Step by Step Across the Surface of a Panacea Domain

The target is a Panacea domain-containing protein from Bacillota, and the binder is a small helical protein of 71 residues. Every structure and every outcome described here was computed, not measured, so experiments could well tell a different story.

The target's sequence: MYNVLDICNYIILYCRKKGYEITNLRLQKILYFVQAFFLQETDAPCFNADIEAWDLGPVVPDAYHFFKKFGASPLRVDNQFILSKILEEDRNRINEVVDLLSSYTTYQLVNITHNQKPWKKNYQHYENNKISIEDMRSFVAHGKEK

The starting binder's sequence: NKFIKIIEKELKKAKKFDPKILEKIKTKTGLMILIIVSDEEEKKEFIKDLKEFNAEELLERLKELKEYLEQ

The two are predicted to dock like this:
């Protein structure tokens, strides 16, 4: 399991390299799908931070508050970020998510998450309810035979 | 859906699948199902046995997924 800010910086780095839009709102949708994809593919979470159900979909509050200083502007990588903190295989998994999501606008991603059970189950107006790892596991499918 | 078409083209273009190429296509298919299929029980059915598929089985699963999404 990785520190979520290291994952954030990697996502930002990769998005900027590819010319993909990357804002705080979009980062939160990417983090949600990265976590879900890791659970689906490896049966283990990618990062060790909580996910909550907010008005505009799933949010990782630790990442949201850290990047709040950019407002709605494009994000930038921390100059001290070290790429080798993340294993190449896991970077490849993150790249697959980011590349596929690049076909969607940020608000299309919000709409997709609004239709998925993890958000729908936990969202209440004026509350920031946690989306548990167990809710995420129940939603994802594992390709193993059993 | 445009992701299904992309995956189908990649699979059909290959005259002979290297096991590594097939595994990459399966991984992309699993990610697409995660994003596109909202119902968790249907998602589980589409993902089921995916990692064990040969190329022909994967094409058939993609065809089933297309039909499901067109309902």

The starting design laid its second helix along a largely greasy part of the target. Leu31, Leu34 and Ile35 of the binder did much of the work there, meeting target residues that included Phe33, Ala36, Phe37, Val97, Leu100 and Phe139. The backbone at Gly30 hydrogen-bonded to the target's Gln40, and the backbone at Leu34 and Ile35 to its Gln116. On one side, Phe3 in the first helix touched the target's Leu100, Ser103 and Tyr104. On the other, the third helix brought Glu40 to the target's Lys117 in a salt bridge and Lys43 to Phe139, while Lys51, in the loop beyond, paired with Glu41. Below, "the parent sequence" means the best design so far, against which each step was compared.

The first step was valine in place of Ile35, in the second helix. Carrying this substitution, the binder was predicted to bind better than the parent sequence. Valine kept the old contacts with the target's Phe33, Leu100 and Leu101, and the backbone bond to Gln116 stayed. The salt bridge from the binder's Lys51 to the target's Glu41 was lost. A slightly smaller greasy side chain may simply fit this spot better. Val35 was carried forward.

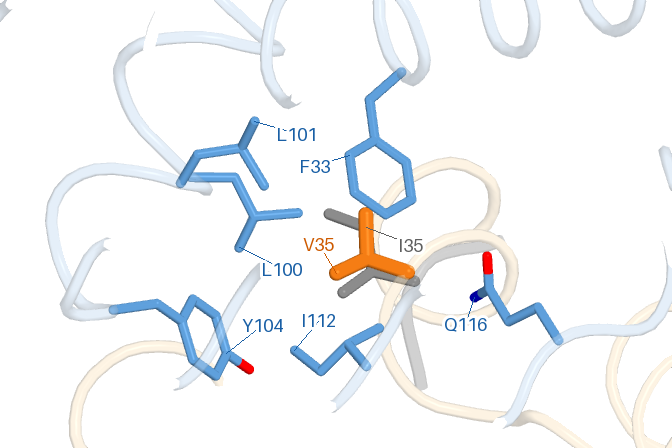
Valine in place of Ile35, with the old side chain in gray, the new one in orange and target residues including Phe33, Leu100 and Leu101 in blue. Here and below, any dashes link polar atoms that lie close in one sampled model; the discussion ignores those that don't recur across predictions.

Next came arginine in place of Lys28, also in the second helix. Judged against the parent sequence, the variant's predicted hold on the target was neither firmer nor looser. Lysine had lain against the target's Glu96 and formed a salt bridge with it, and arginine did both as well. The likely reason is that one positive charge replaced another. The parent sequence stayed as it was.

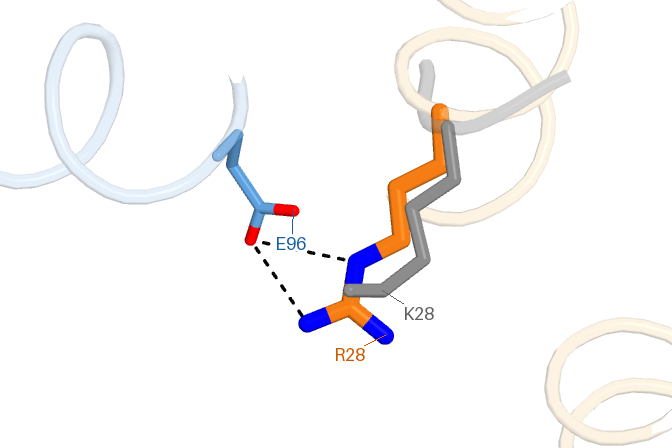
Arginine in place of Lys28, beside the target's Glu96.

The third step put alanine in place of Ser38, in the loop between the second and third helices. Alanine 38 versus the parent sequence, on predicted binding: a large advantage to the parent. Serine had rested against the target's Asn115, whereas the alanine variant gave no dependable bound arrangement. Alanine lacks serine's hydroxyl, but one modest contact does not explain so large a loss. Ser38 was kept.

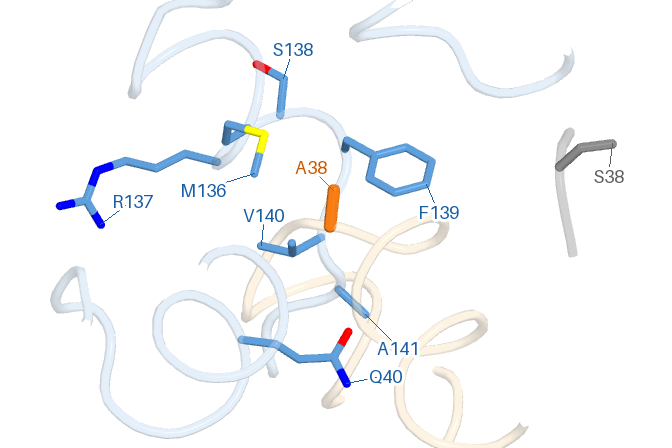
Alanine in place of Ser38, laid onto the parent's pose, near target residues including Ser138, Phe139 and Val140.

Two substitutions in the second helix followed together: proline in place of Lys28 and alanine in place of Leu34. With both present, the binder's hold on the target was predicted to loosen greatly. The parent's Lys28 had paired with the target's Glu96, and its Leu34 had filled a space beside Ala36, Phe37 and Phe139. No reliable placement of the variant emerged. Proline disrupts helices and removes the charge, and alanine gives up greasy bulk, so either could be to blame. The pair was dropped.

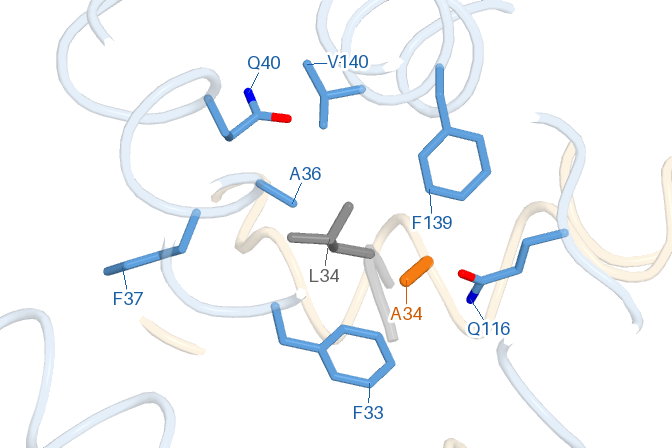
Alanine in place of Leu34, near the target's Ala36, Phe37 and Phe139.

Phenylalanine in place of Leu34 was tried next, on its own. Carrying it, the binder was predicted to bind far worse than the parent sequence. Leucine had touched the target's Ala36, Phe37 and Phe139, but the phenylalanine variant had no bound pose worth trusting. The new side chain is still greasy, so its larger, flat ring may be too big for the space. Leu34 remained.

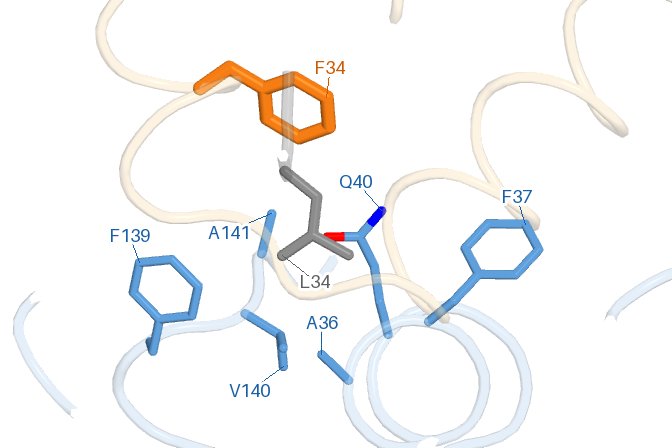
Phenylalanine in place of Leu34, laid onto the parent's pose, near target residues including Ala36, Phe37 and Phe139.

The next step was arginine in place of Lys51, in the loop after the third helix. Judged against the parent sequence, the variant's hold was predicted to be neither firmer nor looser. Lys51 had by then only grazed the target's Gly143, and arginine formed a salt bridge with Glu41. That new pairing seems to have added little at this edge of the interface. Lys51 was kept.

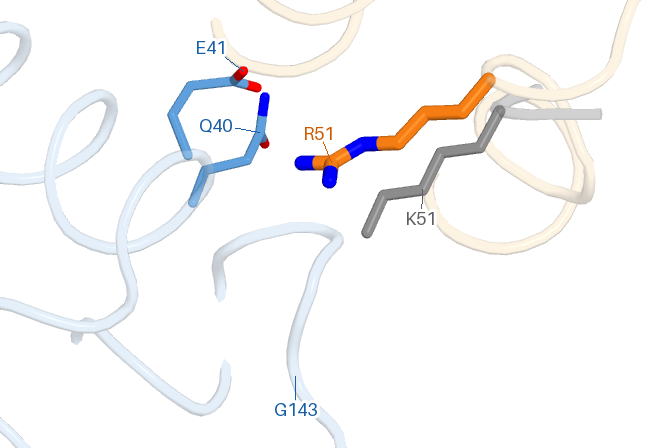
Arginine in place of Lys51, near the target's Glu41 and Gly143.

Then came serine in place of Leu31, in the second helix. Serine 31 versus the parent sequence, on predicted binding: a large advantage to the parent. Leucine had sat among the target's Phe37, Glu96, Val97 and Leu100, and with serine no pose could be relied on. A small polar side chain probably makes a poor substitute for leucine in such greasy company. Leu31 stayed.

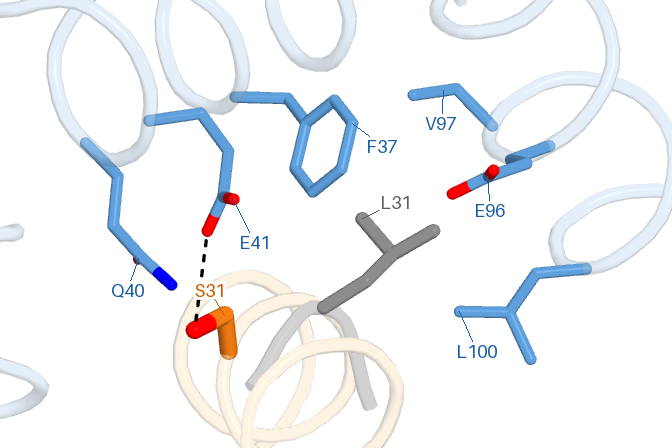
Serine in place of Leu31, near target residues including Phe37, Val97 and Leu100.

Another pair followed: isoleucine in place of Leu34 and, in the third helix, methionine in place of Lys43. With both present, the binder's hold was predicted to loosen greatly. Leu34 had met the target's Ala36, Phe37 and Phe139, and Lys43 had also rested on Phe139. The variant settled into no convincing arrangement. Isoleucine changes the shape of the side chain and methionine removes a charge, but the two effects cannot be separated. Neither was kept.

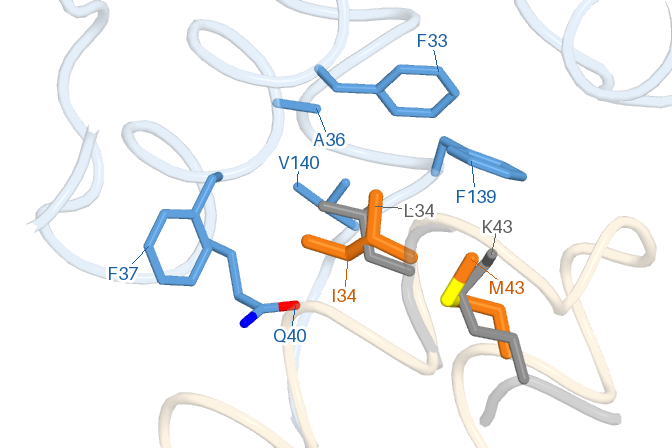
Isoleucine in place of Leu34 and methionine in place of Lys43, near target residues including Phe37 and Phe139.

The next substitution was proline in place of Gly30, in the second helix. Carrying it, the binder was predicted to bind far worse than the parent sequence. The backbone bond to the target's Gln40 survived, and the binder's Met32, Val35 and Lys43 picked up new contacts. But Thr27 lost its touch on the target's Phe37, and Lys28 no longer lay against Glu96. Proline fits poorly inside a helix, which may have cost more than the new contacts returned. Gly30 was retained.

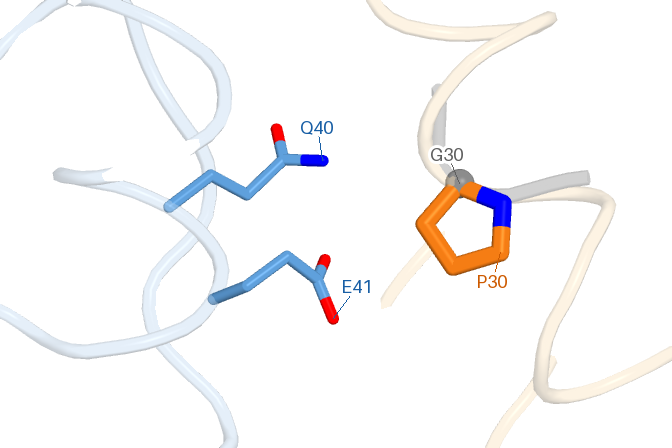
Proline in place of Gly30, near the target's Gln40 and Glu41.

Two substitutions came next: glutamine in place of Phe3, in the first helix, and arginine in place of Lys28. Judged against the parent sequence, the double variant's hold was predicted to be about equal. Phe3 had touched the target's Leu100; glutamine did too, and added a hydrogen bond to Ser103. Arg28 kept the salt bridge with Glu96. Position 3 may be able to accept a polar side chain, though the pairing leaves that uncertain. The parent sequence was unchanged.

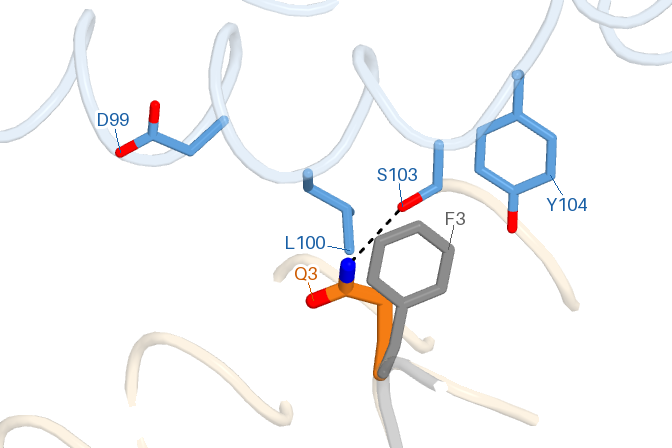
Glutamine in place of Phe3, near the target's Leu100, Ser103 and Tyr104.

The following step joined lysine in place of Leu31 with tyrosine in place of Glu40, at the start of the third helix. Lysine 31 and tyrosine 40 versus the parent sequence, on predicted binding: a large advantage to the parent. Leu31 had lain among Phe37, Glu96, Val97 and Leu100 of the target, and Glu40 had paired with Lys117. No firm pose came out for the variant. It put a charge among greasy residues and removed a salt bridge, and either change could have done the damage. Both were dropped.

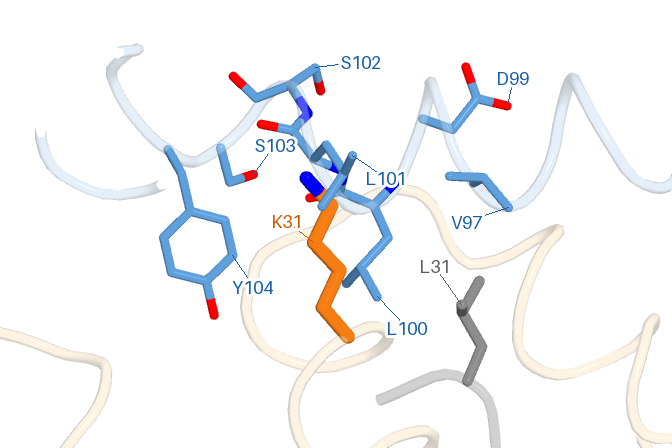
Lysine in place of Leu31, laid onto the parent's pose, near target residues including Val97, Leu100 and Leu101.

Valine in place of Phe3 was then combined with histidine in place of Lys51. With both present, the binder's hold was predicted to tighten. Valine still reached the target's Leu100, and histidine rested on Gly143, which lysine had only grazed. The binder's Lys28 lost its salt bridge with Glu96. The contacts do not show which substitution helped. Val3 and His51 both went forward.

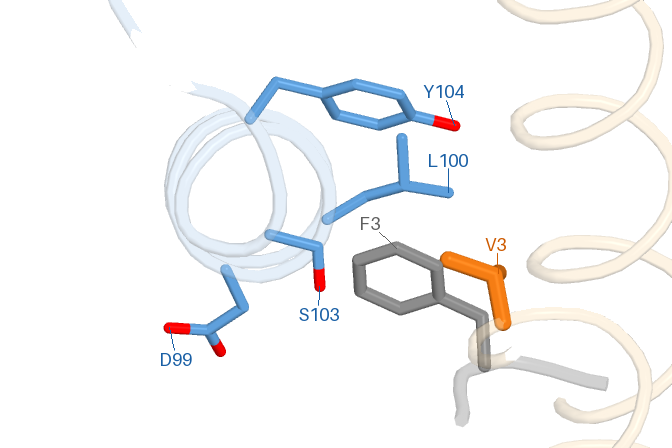
Valine in place of Phe3, near the target's Leu100, Ser103 and Tyr104.

Next was glutamate in place of Lys43, in the third helix. Carrying it, the binder was predicted to bind far worse than the parent sequence. Lysine had lain against the target's Phe139, and the glutamate variant yielded no pose to trust. This substitution reverses the charge, which suggests that a negative side chain is unwelcome here. Lys43 stayed.

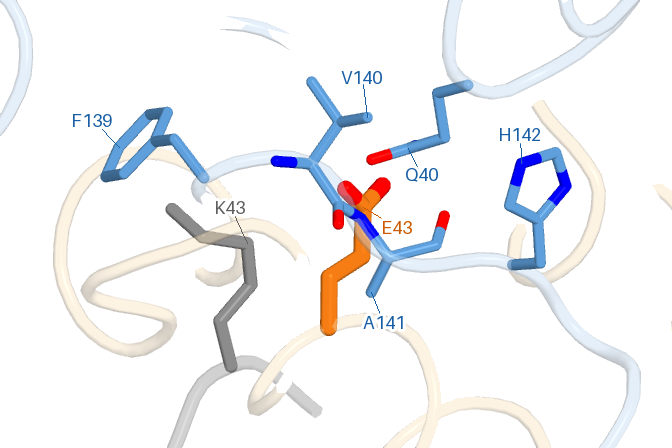
Glutamate in place of Lys43, laid onto the parent's pose, near target residues including Phe139 and Val140.

Leucine in place of Lys43 tested the same position. Judged against the parent sequence, the variant's predicted hold was looser. Leucine touched the target's Phe139 as lysine had, and reached Val140 besides. Since greasy contact was not lost, lysine's positive charge may be what matters, although no charged partner appears in the model. Lysine was kept again.

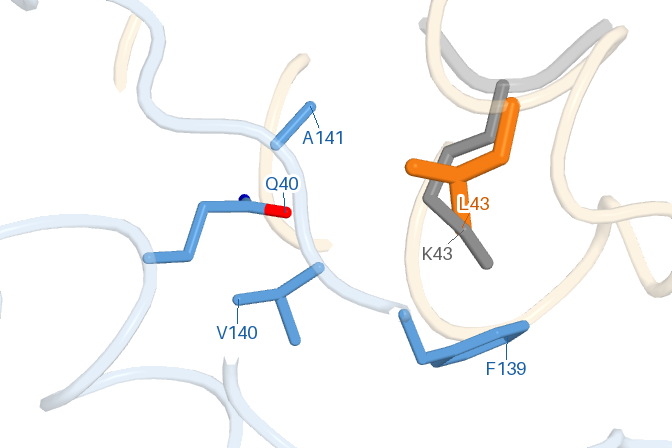
Leucine in place of Lys43, near the target's Phe139 and Val140.

The next pair lay in the third helix: serine in place of Glu40 and asparagine in place of Lys48. The two together versus the parent sequence, on predicted binding: advantage to the parent. Glu40 had held the target's Lys117 in a salt bridge and touched Phe139, and serine made only slight contact with either. Position 48 had no steady contact before or after. His51 gained a touch on the target's Lys144. Losing the salt bridge is the likelier cause, but the pair was not separated. Neither was adopted.

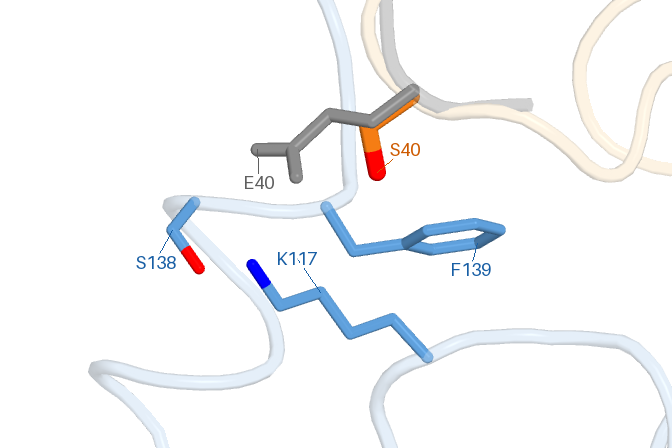
Serine in place of Glu40, near the target's Lys117 and Phe139.

Arginine in place of Gly30 came next, in the second helix. With it present, the binder's hold was predicted to tighten. The backbone bond to the target's Gln40 remained, and the new side chain formed a salt bridge with Glu41. Elsewhere, the binder's Lys2 reached Ser103 and Met32 reached Leu100, while Val3 left Leu100 and His51 left Gly143. The added charge pairing probably helped. Arg30 was carried forward.

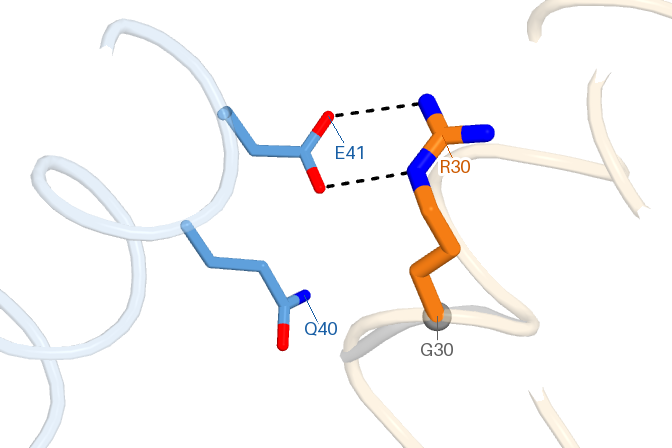
Arginine in place of Gly30, near the target's Gln40 and Glu41.

Arginine in place of Lys28 was then tried in this new setting. Carrying it, the binder was predicted to bind worse than the parent sequence. Lysine had made only faint contact with the target's Glu96, whereas arginine lay against it and formed a salt bridge. Val3 regained Leu100, but Lys2 lost Ser103 and Val35 lost Tyr104. The contacts do not clearly explain the result. Lys28 was kept.

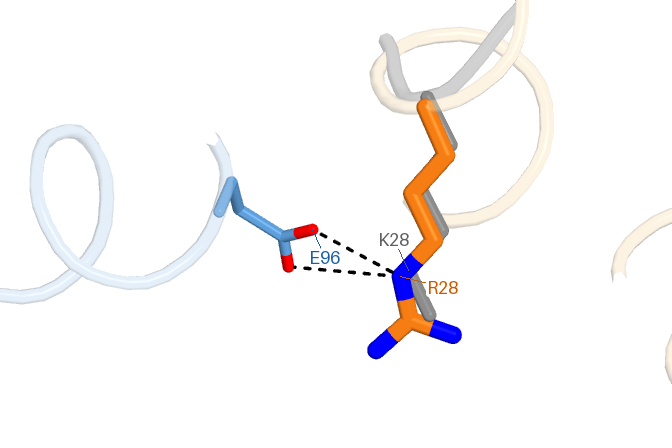
Arginine in place of Lys28 in the later parent, beside the target's Glu96.

The last step was proline in place of Ser38, in the loop. Judged against the parent sequence, the variant's predicted hold was looser. Serine had rested on the target's Asn115, which proline scarcely met. The backbone bond to Gln116 moved from Leu34 to Val35, and Lys2 lost Ser103. Proline's rigidity may suit this turn poorly. Ser38 stayed.

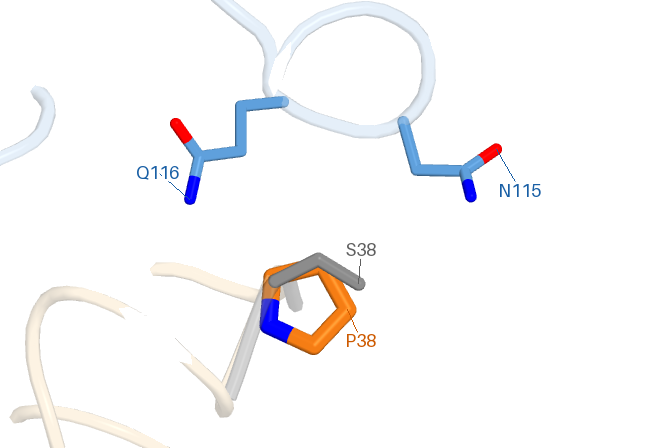
Proline in place of Ser38, near the target's Asn115 and Gln116.

The best design overall is therefore the one reached with Arg30. It differs from the start by Val3, Arg30, Val35 and His51, and is predicted to bind far better than the starting design.

The final sequence: NKVIKIIEKELKKAKKFDPKILEKIKTKTRLMILVIVSDEEEKKEFIKDLHEFNAEELLERLKELKEYLEQ

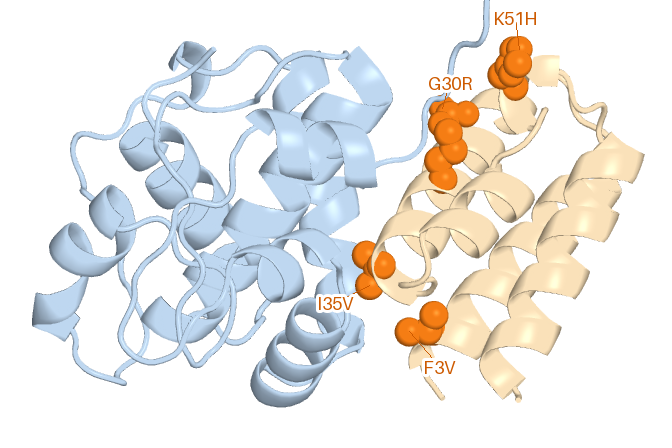
The whole final complex, with the target in pale blue, the binder in pale orange and the side chains that differ from the start as orange spheres.

What does this target want from a binder? The predictions favor a greasy second helix at the center. Position 31 calls for leucine: serine failed there alone, and lysine failed alongside another change. Position 34 also calls for leucine. Phenylalanine failed on its own, and alanine and isoleucine failed in pairs, so size and shape both seem to matter. Position 35 favors valine over isoleucine.

Around that core, charge helps in particular places. Arginine at position 30 is favored, probably for its reach to the target's Glu41, while proline there is to be avoided. Lysine at 43 outdid leucine and glutamate, and methionine did poorly in a pair. Glutamate at 40 appears worth keeping opposite the target's Lys117, though both of its replacements came with other changes. At 28 a positive charge is reasonable, but arginine brought no gain over lysine and did worse in the later design, despite its salt bridge. A new contact is no guarantee of tighter predicted binding.

Serine at 38 is best left alone, since both alanine and proline weakened the predicted hold. Positions 3 and 51 look more forgiving. Valine and histidine were favored there as a pair, so their separate shares remain unknown.